Mutating a nanobody against the regulatory protein ArsR

A tyrosine on a strand of ArsR, a regulatory protein from Candidatus Moranbacteria, offered this nanobody both an aromatic ring to lean on and a hydroxyl for hydrogen bonding. The site also included a phenylalanine, a leucine-bearing loop and several lysines and arginines. Every structure described here, and every gain, loss or tie, was a computational estimate rather than a measurement.

The target sequence was: MIDLCNFLKIISDKNRLKIICLLGNESLCVCKIFKSLNLSQKLTSHHLGQLKKAGILERKKRGSFAYYNLNKKILKEKSKLLNQLTR

The starting nanobody was: QVQLQESGGGLVQAGGSLRLSCAVSGSLSGIRAVGWYRQAPGKQREFVASIFRRGRRIYRDSVKGRFTISRDNAKNTVYLQMNSLKPEDTAVYYCNAEVRESSGRIDIEHYWGQGTQVTVSS

Structure prediction before any mutation:
């Protein structure tokens, strides 16, 4: 469960958790993310980078903008591991 | 290939309300999101609110609880109900459509209306 522990550490940050909740099933450009969360662009980019490095987010260039979305496969895998803790 | 026509701007006292409308016409099948941005004099155009095809609504933090974005599919119109207006809300409000193009390598195009002025006096 080392991978689960690392995942939980990454998502325990308030701002990173807010980003995950904001994205949901949508792909959002960085401008919508930081304005919706009232964070600086620099702080938002830092958190997006941390989440992307952990595999929690995917980044795609769409036109001249960078868009982010959740990696549903990784989140499903971590959800399965969490469910095993209560069985 | 998408045209956007804003209406509903005007002058209002602080604490008042306005309802902006954005009529959407043209090639509608590729639209993924319609929303509102605003630009005050000397400032960059900034996100206000969006409604996605799937119904998800996202707001700039400073307008949460005061503004509501909605859509009337029968009229192909997106609304921004603005309540409890503040002088800080004074800006030109632009409707924006994000359209996924089916051809070429460009995935998303942005279309803009001409803007409608909202002025909130104290």
């Amino acid at each position: 469960m080392i991978d689960l522990c690392n995942f939980l550490k990454i998502i325990s940050d308030k701002n990173r958790l807010k980003i995950i909740c904001l994205l949901g099933n949508e792909s959002l450009c960085v401008c919508k993310i930081f304005k919706s969360l009232n964070l600086s662009q620099k702080l938002t980019s830092h958190h997006l980078g941390q989440l992307k490095k952990a595999g929690i987010l995917e980044r795609k260039k769409r036109g001249s903008f960078a868009y982010y979305n959740l990696n549903k496969k990784i989140l499903k895998e971590k959800s399965k591991l969490l469910n095993q803790l209560t069985r | 290939q998408v045209q956007l026509q804003e209406s509903g701007g005007g002058l209002v006292q602080a604490g008042g309300s306005l309802r902006l409308s954005c009529a959407v016409s043209g090639s509608l099948s590729g639209i993924r999101a319609v929303g509102w941005y605003r630009q005050a004099p000397g400032k960059q155009r900034e996100f206000v609110a969006s409604i996605f095809r799937r119904g998800r609504r996202i707001y700039r933090d400073s307008v949460k609880g005061r503004f509501t974005i909605s859509r009337d599919n029968a009229k192909n119109t997106v609304y921004l109900q603005m309540n409890s207006l503040k002088p800080e809300d004074t800006a030109v409000y632009y409707c924006n459509a994000e359209v996924r193009e089916s051809s070429g390598r460009i995935d998303i195009e942005h279309y803009w209306g001409q803007g409608t002025q909202v002025t909130v006096s104290s």

Residues are numbered sequentially along each chain, not by an antibody scheme. At the start, the binder's third variable loop, CDR3, reached that tyrosine, target Y67, along with F65 and R62. CDR2 covered target L22, E26 and L28, while framework residues met the helix bearing target K32 and K35.

The first candidate was R105->P in CDR3. Predicted affinity for the target was about the same, and the starting design stayed. Neither arginine nor proline made steady contact with ArsR, so there was apparently little to lose or gain.

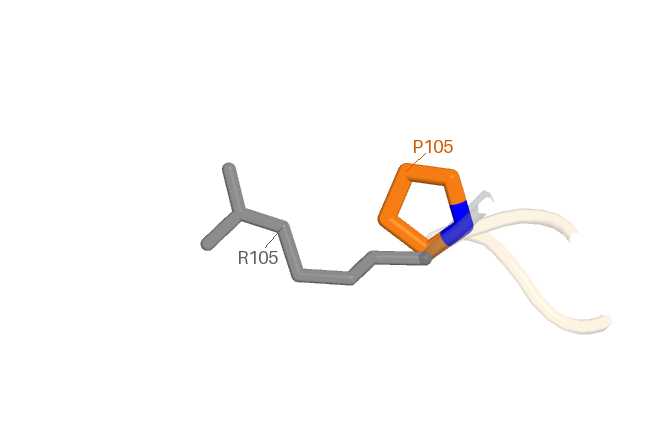
R105->P is shown with the old side chain gray and the new one orange; target residues, blue in close-ups, are too distant to be drawn here. These views use one predicted model apiece and draw its polar contacts as dashes; some don't hold up in repeat predictions, and the text doesn't count them.

By the model's reckoning, the E101->I variant was a stronger binder than the starting design, and it became the best design so far. This CDR3 position had no steady target contact before or after, so the contacts did not explain the gain.

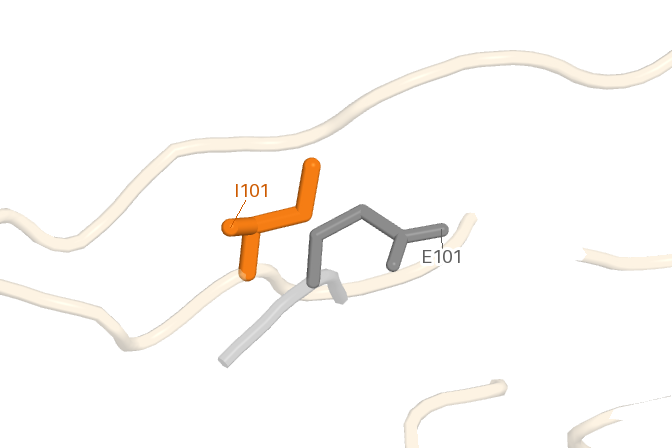
E101->I is shown with no target residue near enough to draw.

Under Y59->L, in CDR2, predicted affinity hardly moved, and tyrosine was retained. Both residues hydrogen-bonded to target S36 through their backbone, which probably explained why the side chain could be exchanged.

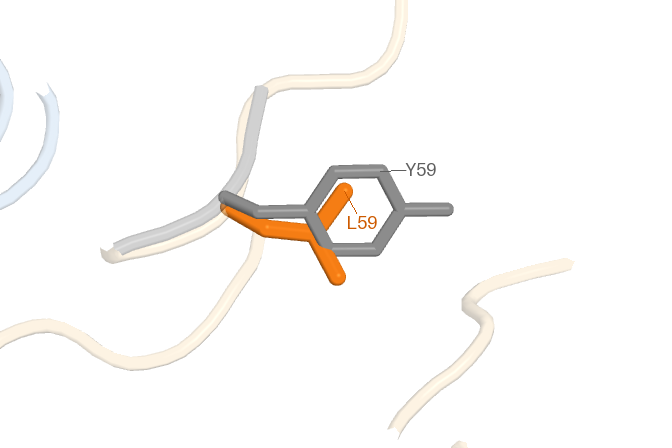
Y59->L is shown with no target residue within drawing range.

Next came I106->L + E109->D, both in CDR3. Predicted affinity improved, and the pair was carried forward. Binder I106 had lacked a steady partner, whereas L106 lay against target K60 and Y67. Position 109 made no steady contact with either acid, and binder D107 lost its contact with target R62. Leucine branches farther from the backbone than isoleucine and may have fitted better against the tyrosine ring and the lysine's hydrocarbon stem, but neither mutation was tested alone.

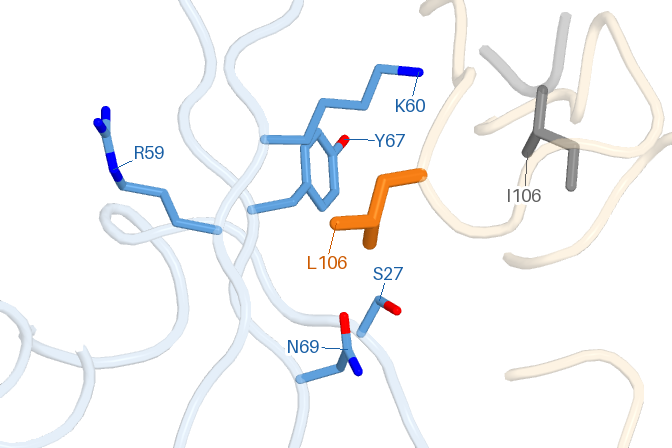
I106->L is shown with target S27, R59, K60, Y67 and N69, the old binder laid onto the new pose.

The model judged R56->M + I108->V a far weaker binder than the best design so far, and the pair was dropped. In CDR2, R56 had hydrogen-bonded to the backbone of target L22 and L23, while I108 in CDR3 had rested on target Y67. The variant could not be placed reliably on ArsR. Methionine cannot replace arginine's hydrogen bonds, and valine has less reach than isoleucine, so either or both could have been responsible.

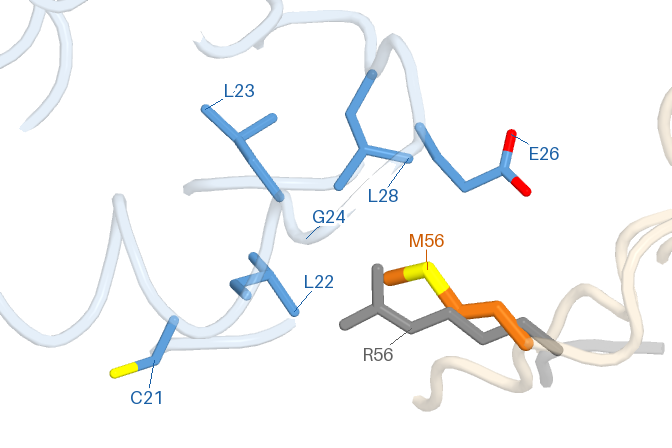
R56->M is shown with target C21, L22, L23, G24, E26 and L28.

Under E98->W, in CDR3, predicted affinity fell steeply, and glutamate stayed. Binder E98 had formed a salt bridge with target K32; with tryptophan, the model found no trustworthy arrangement of the complex. A bulky neutral ring probably both removed the charge pairing and crowded the interface.

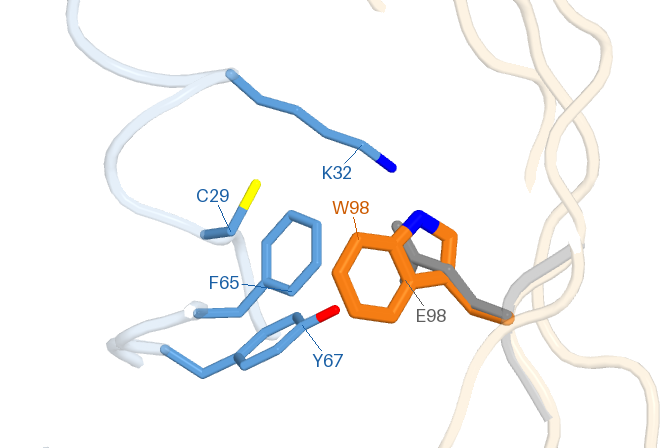
E98->W is shown with target C29, K32, F65 and Y67, the variant laid onto the earlier design's pose.

The next candidate was H110->P, in CDR3. Predicted affinity worsened greatly, and it was set aside. Histidine had touched target F65 and hydrogen-bonded to target Y67. Proline kept only the F65 contact, although binder R105 now met target N69. Losing the polar group, perhaps together with proline's constraint on the backbone, was the likely cost.

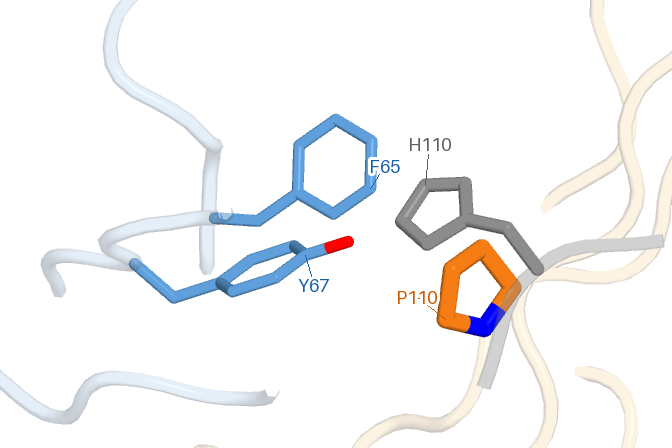
H110->P is shown with target F65 and Y67.

By the model's estimate, R32->K + R105->Y bound more weakly than the best design so far, and neither was kept. Binder R32, in CDR1, had formed a salt bridge with target E26 and lain against S27, hydrogen-bonding to its backbone. Binder R105 by now had a salt bridge with target E58. Neither replacement held a steady contact, and framework Y37 lost touch with target C31. Lysine retains the charge but lacks arginine's broad hydrogen-bonding head, and tyrosine is neutral, so either mutation might have contributed.

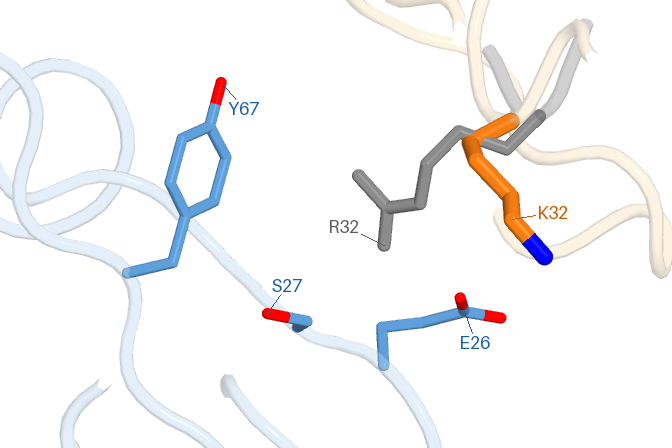
R32->K is shown with target E26, S27 and Y67.

Under H110->E, predicted affinity stayed about level, and histidine remained. Glutamate preserved both the contact with target F65 and the hydrogen bond to Y67, suggesting that another polar side chain could do the job. Binder I101 also reached target R62, and binder R105 gained hydrogen bonds with target N25 and S27, without evident net benefit.

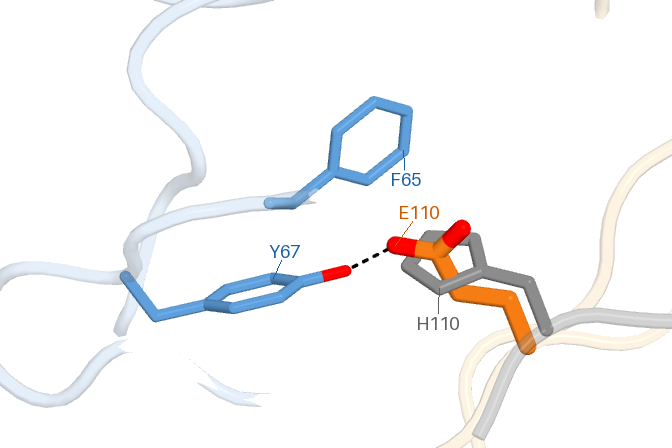
H110->E is shown with target F65 and Y67.

Then came L106->T. Predicted affinity worsened, so leucine stayed. Threonine still touched target K60 but no longer reached Y67, and binder Y37 lost its contact with target C31. A shorter, more polar side chain seemed less able to cover this patch of the target's strands.

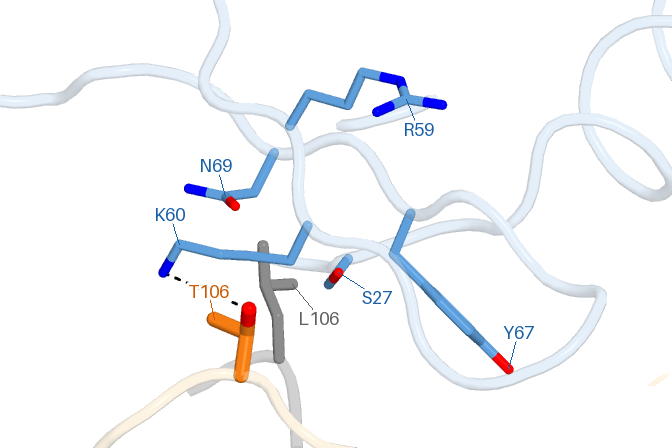
L106->T is shown with target S27, R59, K60, Y67 and N69.

The model rated D107->Y, in CDR3, a weaker binder than the best design so far, and it was discarded. Aspartate's salt bridge with target K60 gave way to tyrosine lying against target R62. On this positively charged surface, a complementary charge appeared to be worth more than a ring.

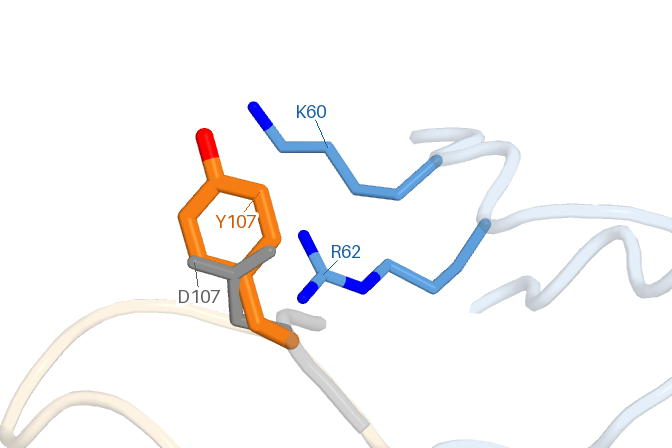
D107->Y is shown with target K60 and R62.

Under F52->S, in CDR2, predicted affinity moved downward, and phenylalanine was kept. Its ring had covered target E26 and L28, whereas serine only grazed E26. Binder R32 lost its salt bridge to E26 while R56 gained one, and binder R54 and R56 lost hydrogen bonds to the backbone of target N25 and L23, respectively. New contacts from binder L106 to target R59 and binder W112 to target F65 did not compensate. The ring probably both shielded L28 and helped position its polar neighbours.

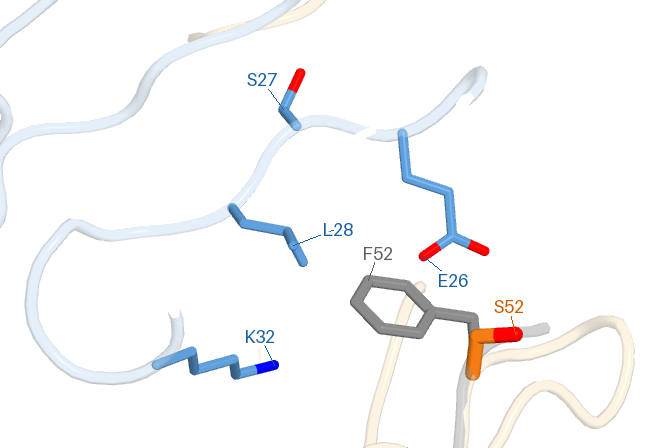
F52->S is shown with target E26, S27, L28 and K32.

The following candidate was H110->N. Predicted affinity improved greatly, making this the best design so far. Like histidine, asparagine touched target F65 and hydrogen-bonded to Y67. Elsewhere, binder E98 gained a hydrogen bond to Y67, and binder R105 met target N69 and bonded through its backbone to target S27. Binder R54 lost its links to target N25 and E26. A compact, neutral amide may have let CDR3 settle better, though the unchanged partners at 110 did not themselves explain so large a gain.

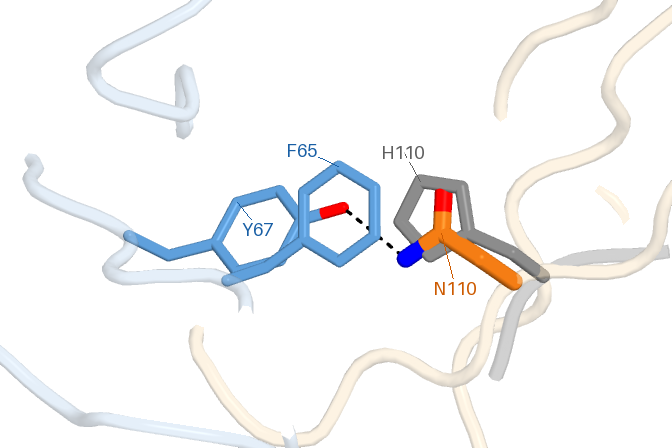
H110->N is shown with target F65 and Y67.

By the model's reckoning, F52->I + I108->T was a far weaker binder than the best design so far, and it went no further. Binder F52 had lain over target E26 and L28, and binder I108 against target Y67; the variant's placement was too uncertain to describe. Both mutations reduced nonpolar surface, a plausible cause, but their effects could not be separated.

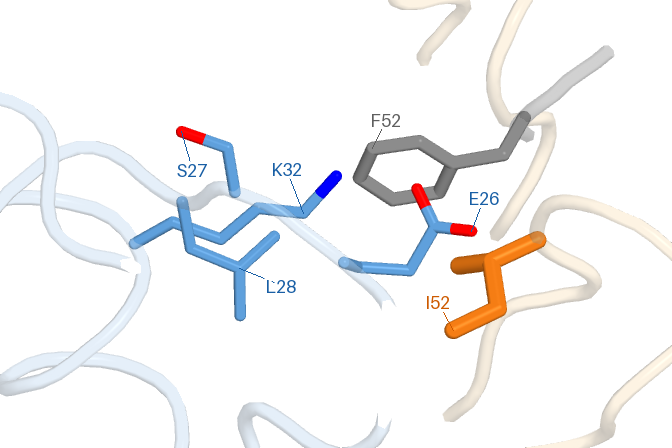
F52->I is shown with target E26, S27, L28 and K32.

Under R105->P, now tried in the altered CDR3, predicted affinity was essentially unchanged, and arginine stayed. Arginine had hydrogen-bonded to the backbone of target N25, touched N69 and sat near the like charge of K72. Proline retained only the bond from its own backbone to target S27, while binder R54 regained a salt bridge with target E26. That bridge and the relief of repulsion may have offset the losses.

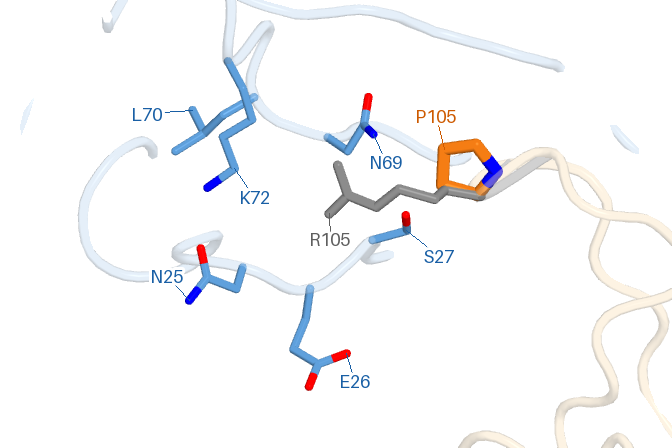
R105->P is shown with target N25, E26, S27, N69, L70 and K72.

Next was N110->W. Predicted affinity worsened sharply, and asparagine was retained. Tryptophan kept the contact with target F65 and the hydrogen bond to Y67, and also pressed against target C29, C31 and Y67. Binder R54 regained its bond to target N25. However, binder R105 lost its backbone bond to target S27 and its contact with N69, and binder L106 parted from target E58. The large ring may have won local contacts by displacing the rest of the loop.

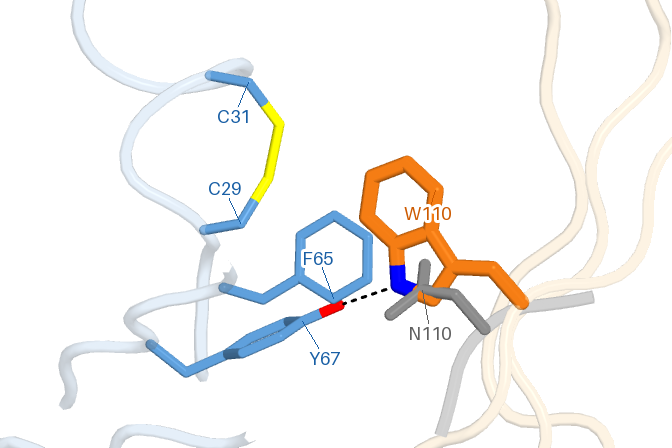
N110->W is shown with target C29, C31, F65 and Y67.

The best design overall carried E101->I + I106->L + E109->D + H110->N. It was predicted to bind far better than the start, with a confidently modelled interface.

Its sequence was: QVQLQESGGGLVQAGGSLRLSCAVSGSLSGIRAVGWYRQAPGKQREFVASIFRRGRRIYRDSVKGRFTISRDNAKNTVYLQMNSLKPEDTAVYYCNAEVRISSGRLDIDNYWGQGTQVTVSS

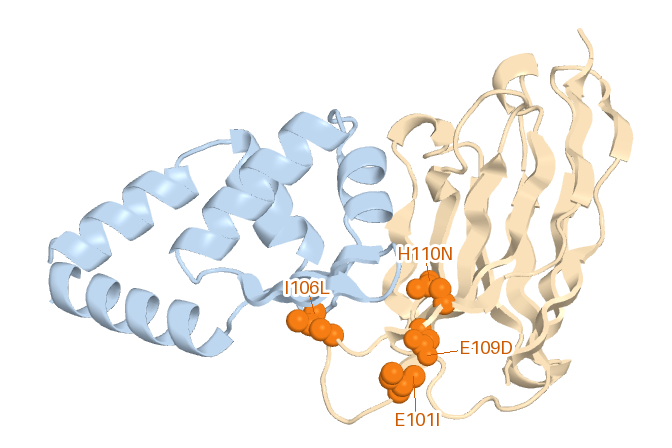
The whole final complex is shown with the target pale blue, the binder pale orange and the side chains that differ from the start as orange spheres.

The predictions favored a binder that surrounded target Y67 with nonpolar side chains, L106 and I108, and a compact hydrogen-bonding one at 110. Asparagine served best there, histidine and glutamate were intermediate, and proline and tryptophan fared badly. Acids suited the target's positive charges: binder E98 paired with target K32 and binder D107 with target K60. Binder D109 ultimately paired with target R62, although its contribution was never isolated. Isoleucine was preferred to glutamate at binder position 101, for reasons the contacts left open.

Around the target's L28 loop, the predictions favored binder F52 and designs retaining R32 and R56, although those arginines, like I108, were changed only alongside another mutation. Binder position 59 tolerated leucine, and 105 tolerated proline. The changes to avoid, on this computed evidence, were trading salt-bridging acids for aromatic rings, replacing nonpolar contacts with small polar side chains, and putting proline or a very bulky residue at 110.